# Fitting a minibinder to a DUF302 domain-containing protein

A binder at this site faces a mixed surface, with hydrocarbon side chains lying beside charged groups and backbone amides. Covering the former is favorable, but any polar group stripped of water needs a new partner. The target is a DUF302 domain-containing protein, and the binder is a helical miniprotein of 63 residues.

Target sequence: MTGMRKTLKATLAEARAQVEAALKEEGFGILTEIDVAATLKAKLGLEKPPYLILGACNPNLAARALEALPEIGLLLPCNVVLREAEEGVEVLIQDPKEMFRVLPEATQRALAPVAEEARTRLSRALSRL

Starting binder: SAERLVEEYESFLANGETPSKEEAARIFDELLRAFDNPGEITEREESLGIAFLSFVMLSLKAS

This is the structural model for those sequences.
Amino acid sequence: MTGMRKTLKATLAEARAQVEAALKEEGFGILTEIDVAATLKAKLGLEKPPYLILGACNPNLAARALEALPEIGLLLPCNVVLREAEEGVEVLIQDPKEMFRVLPEATQRALAPVAEEARTRLSRALSRL
Amino acid sequence: SAERLVEEYESFLANGETPSKEEAARIFDELLRAFDNPGEITEREESLGIAFLSFVMLSLKAS
Repeated sequence: MTGMRKTLKATLAEARAQVEAALKEEGFGILTEIDVAATLKAKLGLEKPPYLILGACNPNLAARALEALPEIGLLLPCNVVLREAEEGVEVLIQDPKEMFRVLPEATQRALAPVAEEARTRLSRALSRL
Repeated sequence: SAERLVEEYESFLANGETPSKEEAARIFDELLRAFDNPGEITEREESLGIAFLSFVMLSLKAS
């Protein structure tokens, strides 16, 4: 699998709204939003195409992950990239199972139910876009 | 390459370091290029690349 990606024939504003609604149906709220292009312009004076990172969090899943490993917060929330593409906006969703593979094997086993649930819900959200 | 970007991210985390402004600009461009070639990166590299991008951008905002 090449990751969780989909290109939407939409403006960035439309795609952002659609992604937020789809994530909400799966229990994910948006905790953070980074306007990458605006940040690079403000901090570095660079002109880059439209590019957003949303930090998505399902509170129930996050709580379960934090109970299993308190320092997991360094790998949370789940990031969602929205970026300009030739014919619309590409959405890329971070796969929590792949993220957790940096952890010790025993910790991965403890987190596996949470990671699989998160991935299943994120995949469903993506499929509805 | 995406493998080098993942190693770089892991190094920043292990050392408790953040990228310089010049490094942030380079990392963004390299990640953008990696995402433009999905057949050339693994699912793990893609996910860690997205996390690295978020890490870099948060570091920039804080600077």

All structures and outcomes here come from computation, not experiment. Each mutant changes the binder and is compared with the best design so far, from which it is made.

## 1. What does E46→Q + S54→T do?

The modelled interface improves, and both helix 3 changes are kept. Binder Q46 trades a salt bridge to target R5 for hydrogen bonds to R5 and the backbone of M4 and I93. Binder T54 rests against target N79, giving up serine's hydrogen bond there and its contact with I53. Glutamine's amide, both donor and acceptor, may explain the gain, but neither change is tested alone.

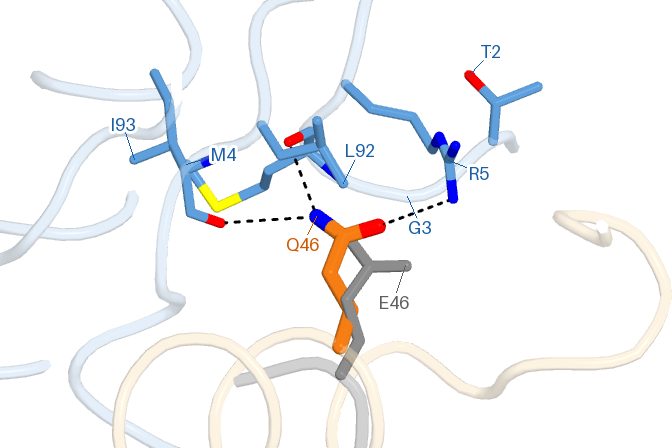
E46→Q, with the old side chain gray, the new one orange, and target residues including M4, R5 and I93 blue. Throughout, dashed lines are the polar contacts of just the one model drawn; the description keeps to bonds found in a majority of the models.

## 2. How does S63→E fare?

It ranks about the same and is not kept. The binder's last residue hydrogen-bonds to target K43 through its backbone, which either amino acid can supply.

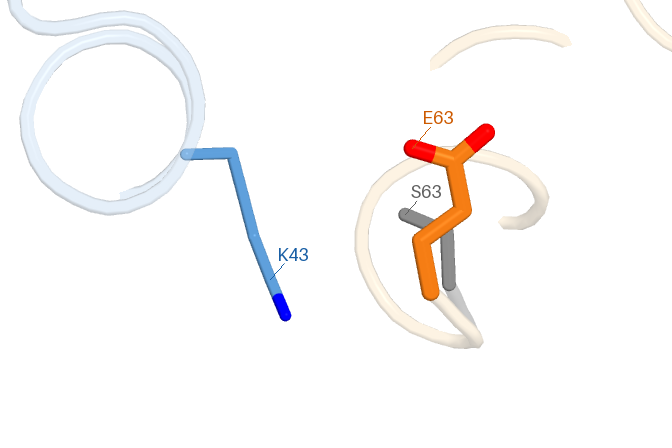
S63→E beside target K43.

## 3. What follows from I41→R + E43→Y?

The mutant ranks far worse. In the binder's loop, R41 brings a positive charge near target R5, which isoleucine only grazes. On helix 3, Y43 still touches target R119 but loses glutamate's salt bridge to it. Both electrostatic changes could contribute.

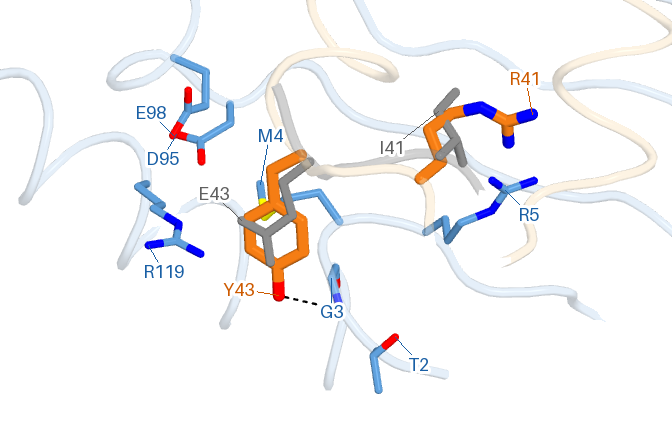
I41→R + E43→Y near target R5, D95 and R119.

## 4. Does D36→L + K61→A help or hurt?

The pair is expected to hurt. Leucine on binder helix 2 cannot keep aspartate's salt bridge to target R83, and alanine on helix 3 loses lysine's contact with target T39. Binder F35 also loses its backbone hydrogen bond to R83, so the cost may be shared.

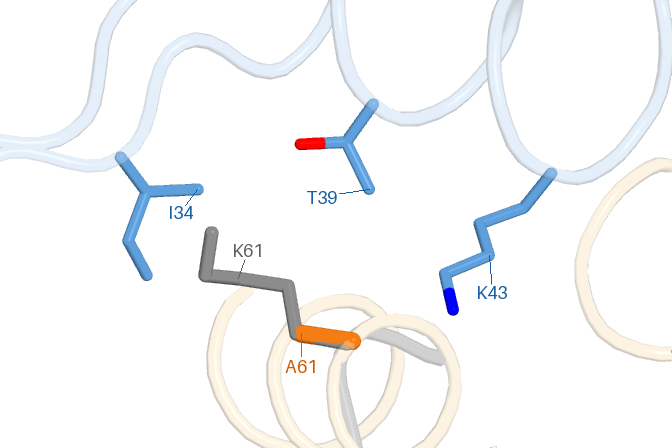
K61→A with target I34, T39 and K43.

## 5. Where does T54→R + M57→L rank?

It comes out behind in the prediction. On helix 3, R54 hydrogen-bonds to target N79, while L57 meets the same target residues as methionine: I34, V36, T39 and L40. Binder I50 loses touch with target Q94, but the contacts offer no clear explanation.

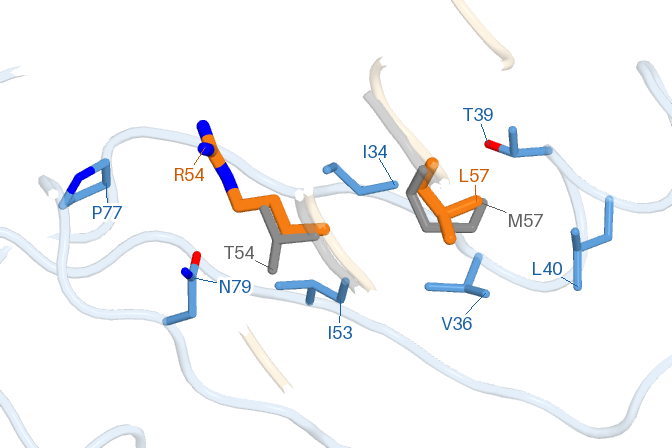
T54→R + M57→L among target I34, V36, L40 and N79.

## 6. What happens with F28→L + D29→A?

The modelled interface deteriorates. From helix 2, the F28 ring spans target V36, L40, K48 and Y51, whereas leucine reaches only L40. Alanine also removes the salt bridge from binder D29 to target K48. Either loss could be responsible.

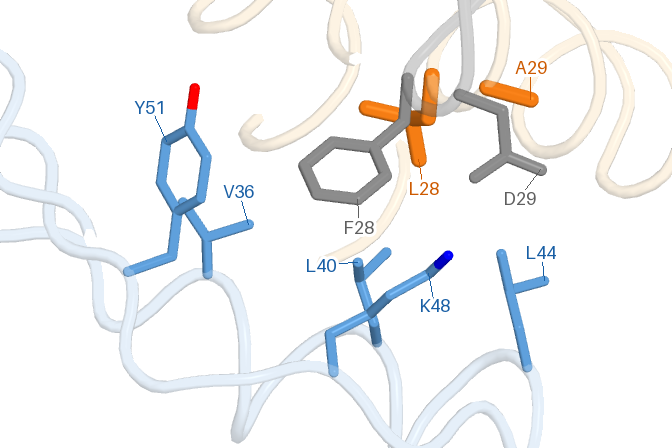
F28→L + D29→A facing target V36, L40, K48 and Y51.

## 7. How does S47→R + L53→W compare?

It ranks far worse, and the binder cannot be placed reliably, so its new contacts are unknown. Before these helix 3 changes, S47 hydrogen-bonds with target Q94 and D95, and L53 lies against target Y51 and I53. One or both larger side chains may not fit.

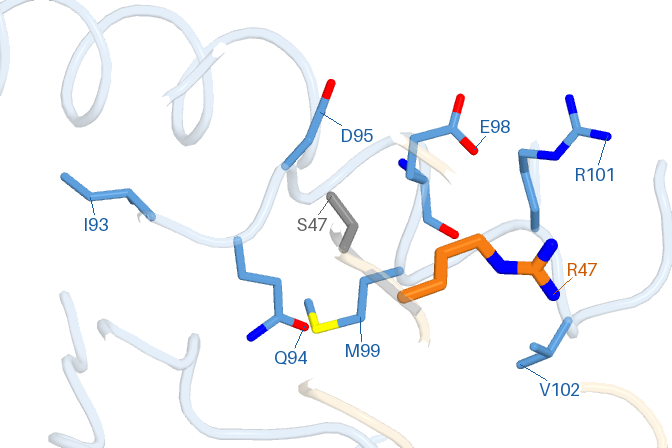
S47→R with target Q94, D95 and M99.

## 8. What is the effect of L60→F?

This single change underperforms badly in silico. Near the end of helix 3, phenylalanine keeps leucine's contacts with target K43 and L44 and adds T39, but binder S63 loses its backbone hydrogen bond to K43. The ring may crowd this end of the interface: touching more residues need not mean fitting better.

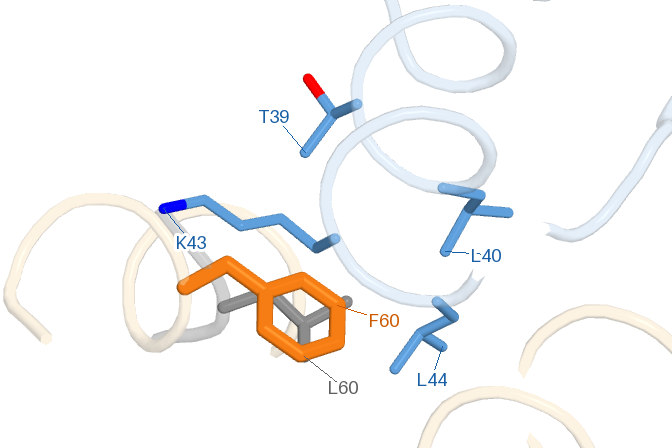
L60→F beside target T39, K43 and L44.

## 9. How does E43→N + K61→E fare?

The mutant comes out ahead in the prediction, and both helix 3 changes carry forward. N43 gives up the salt bridge to target R119, but hydrogen-bonds to D95, formerly a like-charged neighbor, and makes a backbone hydrogen bond with target M1. At the helix's other end, E61 hydrogen-bonds to target T39, which lysine merely touches. Better polar pairing at either end could explain the gain.

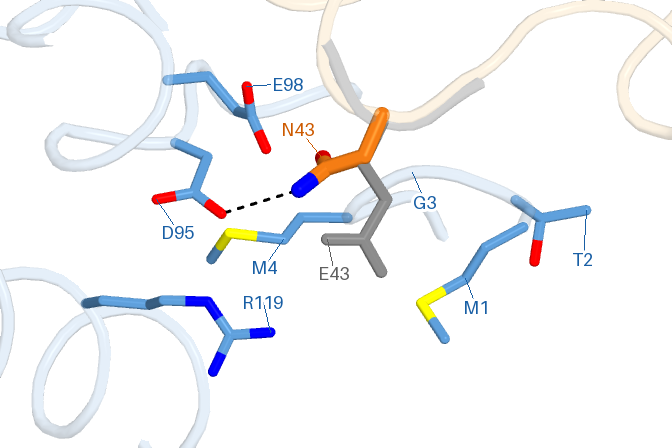
E43→N near target M1, D95 and R119.

## 10. Does L32→D help or hurt?

It is expected to help and joins the best design so far. On helix 2, aspartate retains the backbone hydrogen bond to target R83 and adds a salt bridge to it, plus a hydrogen bond to target Y51. A carboxylate suits both partners, apparently outweighing the loss of binder N43's bond to target M1.

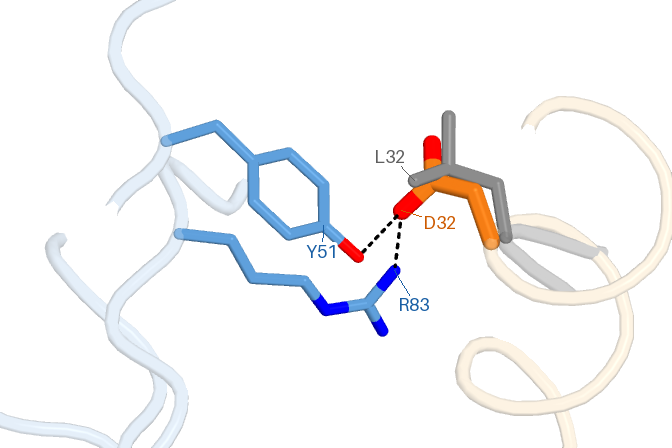
L32→D with target Y51 and R83.

## 11. What does A51→M do?

The ranking holds about level, so alanine stays. Methionine extends from helix 3 to target Q94 as well as M99. However, binder S47 loses its backbone hydrogen bond to Q94 and binder L48 loses contact with M99, so gains and losses may cancel.

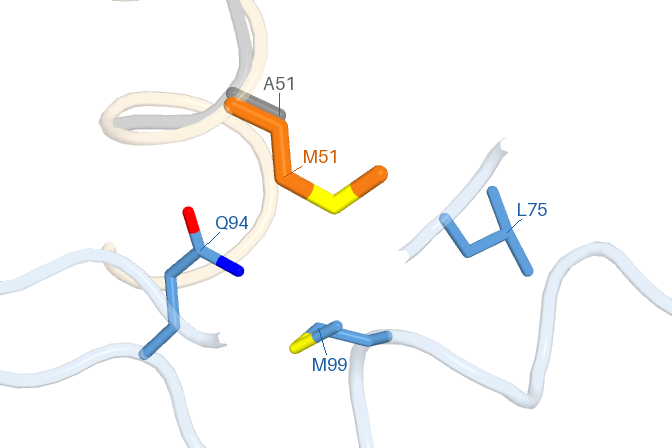
A51→M near target L75, Q94 and M99.

## 12. Where does N43→H + S63→W rank?

It ranks worse. Histidine touches target E98 and loses asparagine's hydrogen bond to D95, while the terminal tryptophan keeps the backbone bond to target K43. A ring may fit poorly at binder position 43, as mutant 3 also suggests, though neither mutant isolates it.

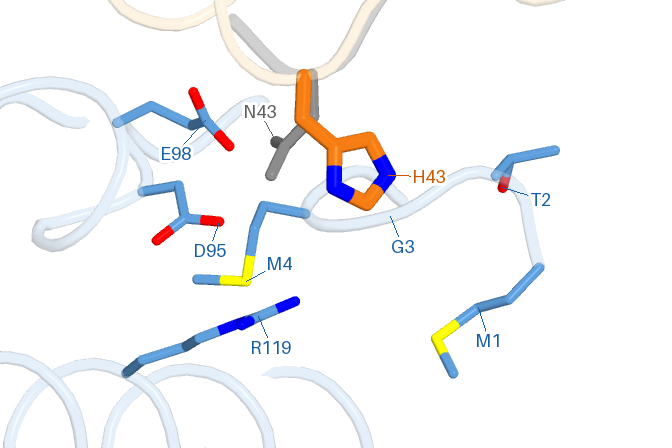
N43→H beside target G3, D95 and E98.

## 13. What follows from D36→P?

The change is expected to hurt. Proline still touches target R83, but the salt bridge disappears, as do the backbone hydrogen bonds to R83 from binder D32 and F35. D32 also loses its hydrogen bond to target Y51. Proline lacks the charge and may distort helix 2 as well.

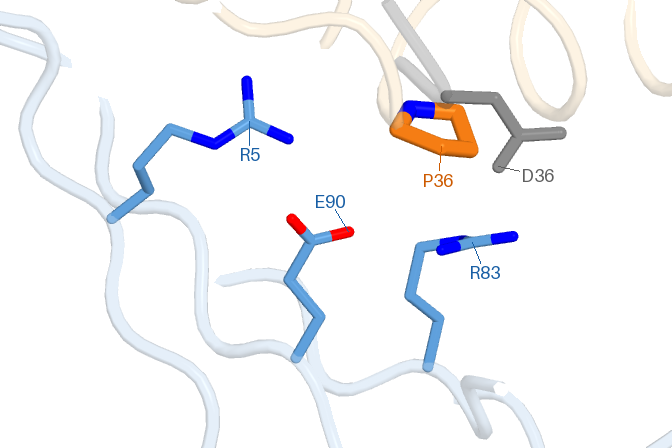
D36→P with target R5, R83 and E90.

## 14. How does D36→E + L48→F compare?

The prediction is essentially a tie, and neither change is kept. Glutamate preserves the salt bridge to target R83, although binder D32 and F35 lose their backbone bonds to it. Alongside mutants 4 and 13, this suggests that charge matters most at binder position 36. On helix 3, F48 reaches beyond target M99 to E98 and V102, with no net benefit for the pair.

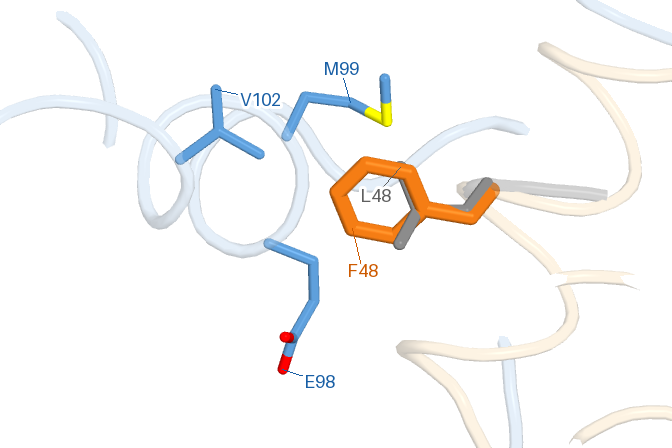
L48→F facing target E98, M99 and V102.

## 15. What happens with F35→K + L48→I?

The modelled interface deteriorates sharply. Lysine on helix 2 keeps the backbone bonds to target R5 and R83 and the contact with L92, but a positive charge probably suits those neighbors poorly. Binder I48 only brushes target M99. Hydrogen bonds from binder D32 to target Y51 and from binder Q46 to target R5 also vanish.

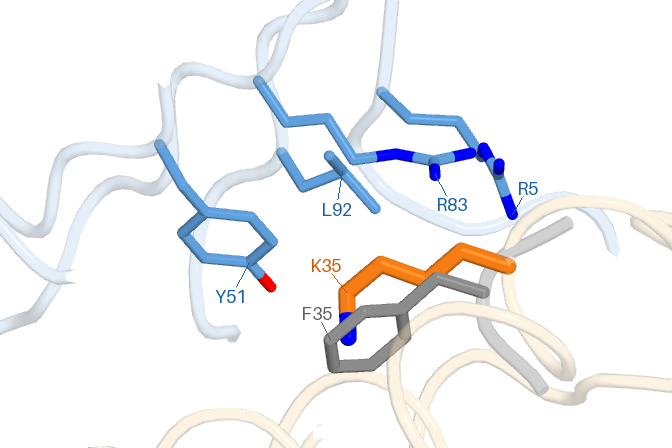
F35→K among target R5, Y51, R83 and L92.

## 16. What is the effect of K21→N + P38→E?

The ranking hardly moves, and the pair is set aside. N21 on helix 2 still touches target L44. In the loop, E38 keeps proline's contact with target R5 but sits near negatively charged target E90, which may offset any attraction.

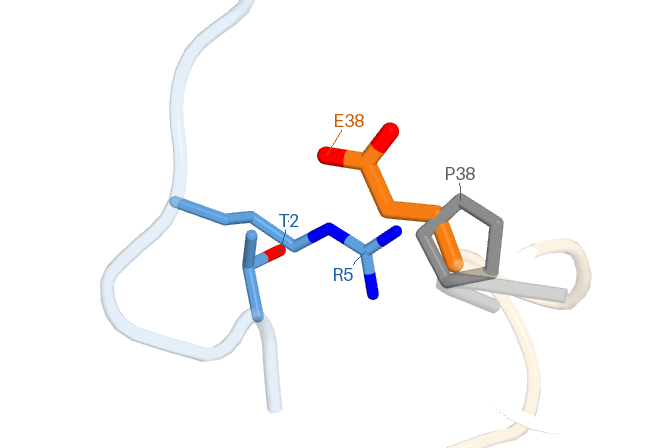
P38→E near target T2 and R5.

## 17. How does N43→D fare?

It performs about equally in silico, so asparagine remains. Aspartate hydrogen-bonds to the backbone of target G3 instead of to D95. Neither a neutral side chain nor the D95 bond therefore seems essential; being short and polar may matter more.

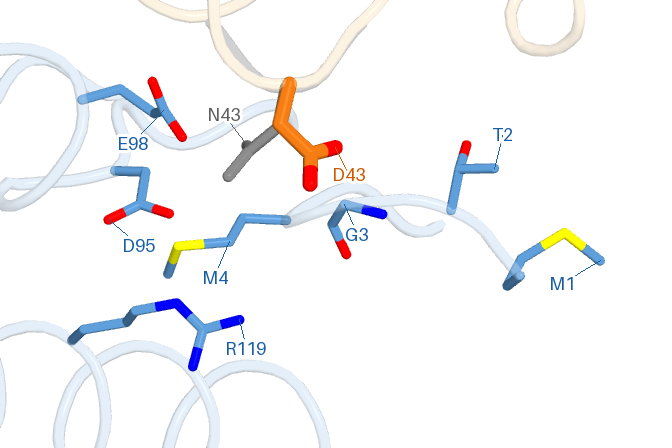
N43→D with target G3, D95 and E98.

## 18. Does L48→Q + I50→F help or hurt?

The pair falls far behind in the prediction. On helix 3, Q48 loses leucine's contact with target M99. F50 still meets target N79, V81, L92 and Q94 but no longer I93, and binder F35 loses contact with L92. Reduced nonpolar contact and crowding by the ring are both plausible causes.

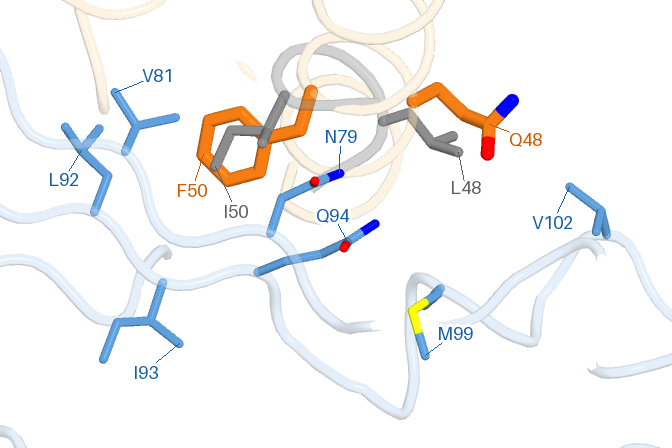
L48→Q + I50→F among target V81, L92, I93 and M99.

## What does this target want from a binder?

The best design overall is mutant 10, carrying L32→D + E43→N + E46→Q + S54→T + K61→E. It ranks far better than the start, and its interface is predicted with confidence.

Final binder: SAERLVEEYESFLANGETPSKEEAARIFDELDRAFDNPGEITNREQSLGIAFLTFVMLSLEAS

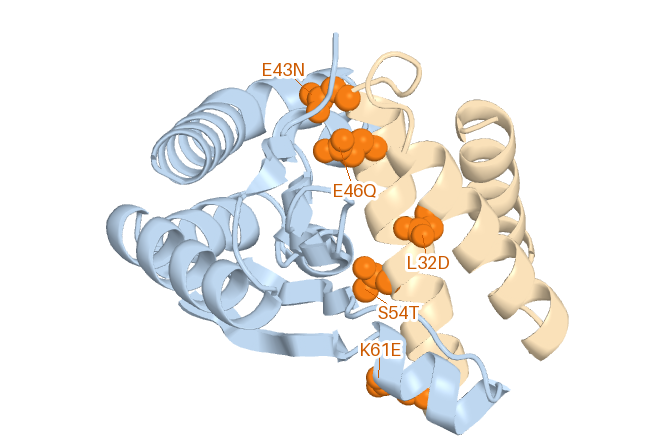
The final complex, with the target pale blue, the binder pale orange, and side chains that differ from the start as orange spheres.

The predictions favor a closely fitted nonpolar face on binder helices 2 and 3. Binder F28, M57 and L60 cover the target helix from V36 to L44. Binder F35, I50 and L53 lie on the target's strands around L92, V81 and Y51, while binder L48 and A51 meet target M99.

Around that face, they favor matched polar groups: acids at binder positions 32 and 36 for target R83, and a short polar side chain at binder position 43. Evidence from paired changes also supports binder Q46 for target R5 and nearby backbone, a small binder S47 beside target D95, binder D29 for target K48, and binder E61 for target T39.

On the binder, the predictions disfavor phenylalanine at 60 and proline at 36. Less certainly, because the changes come in pairs, they argue against positive charge at 35 or 41, a smaller side chain at 28, and added bulk at 43, 47, 50 or 53.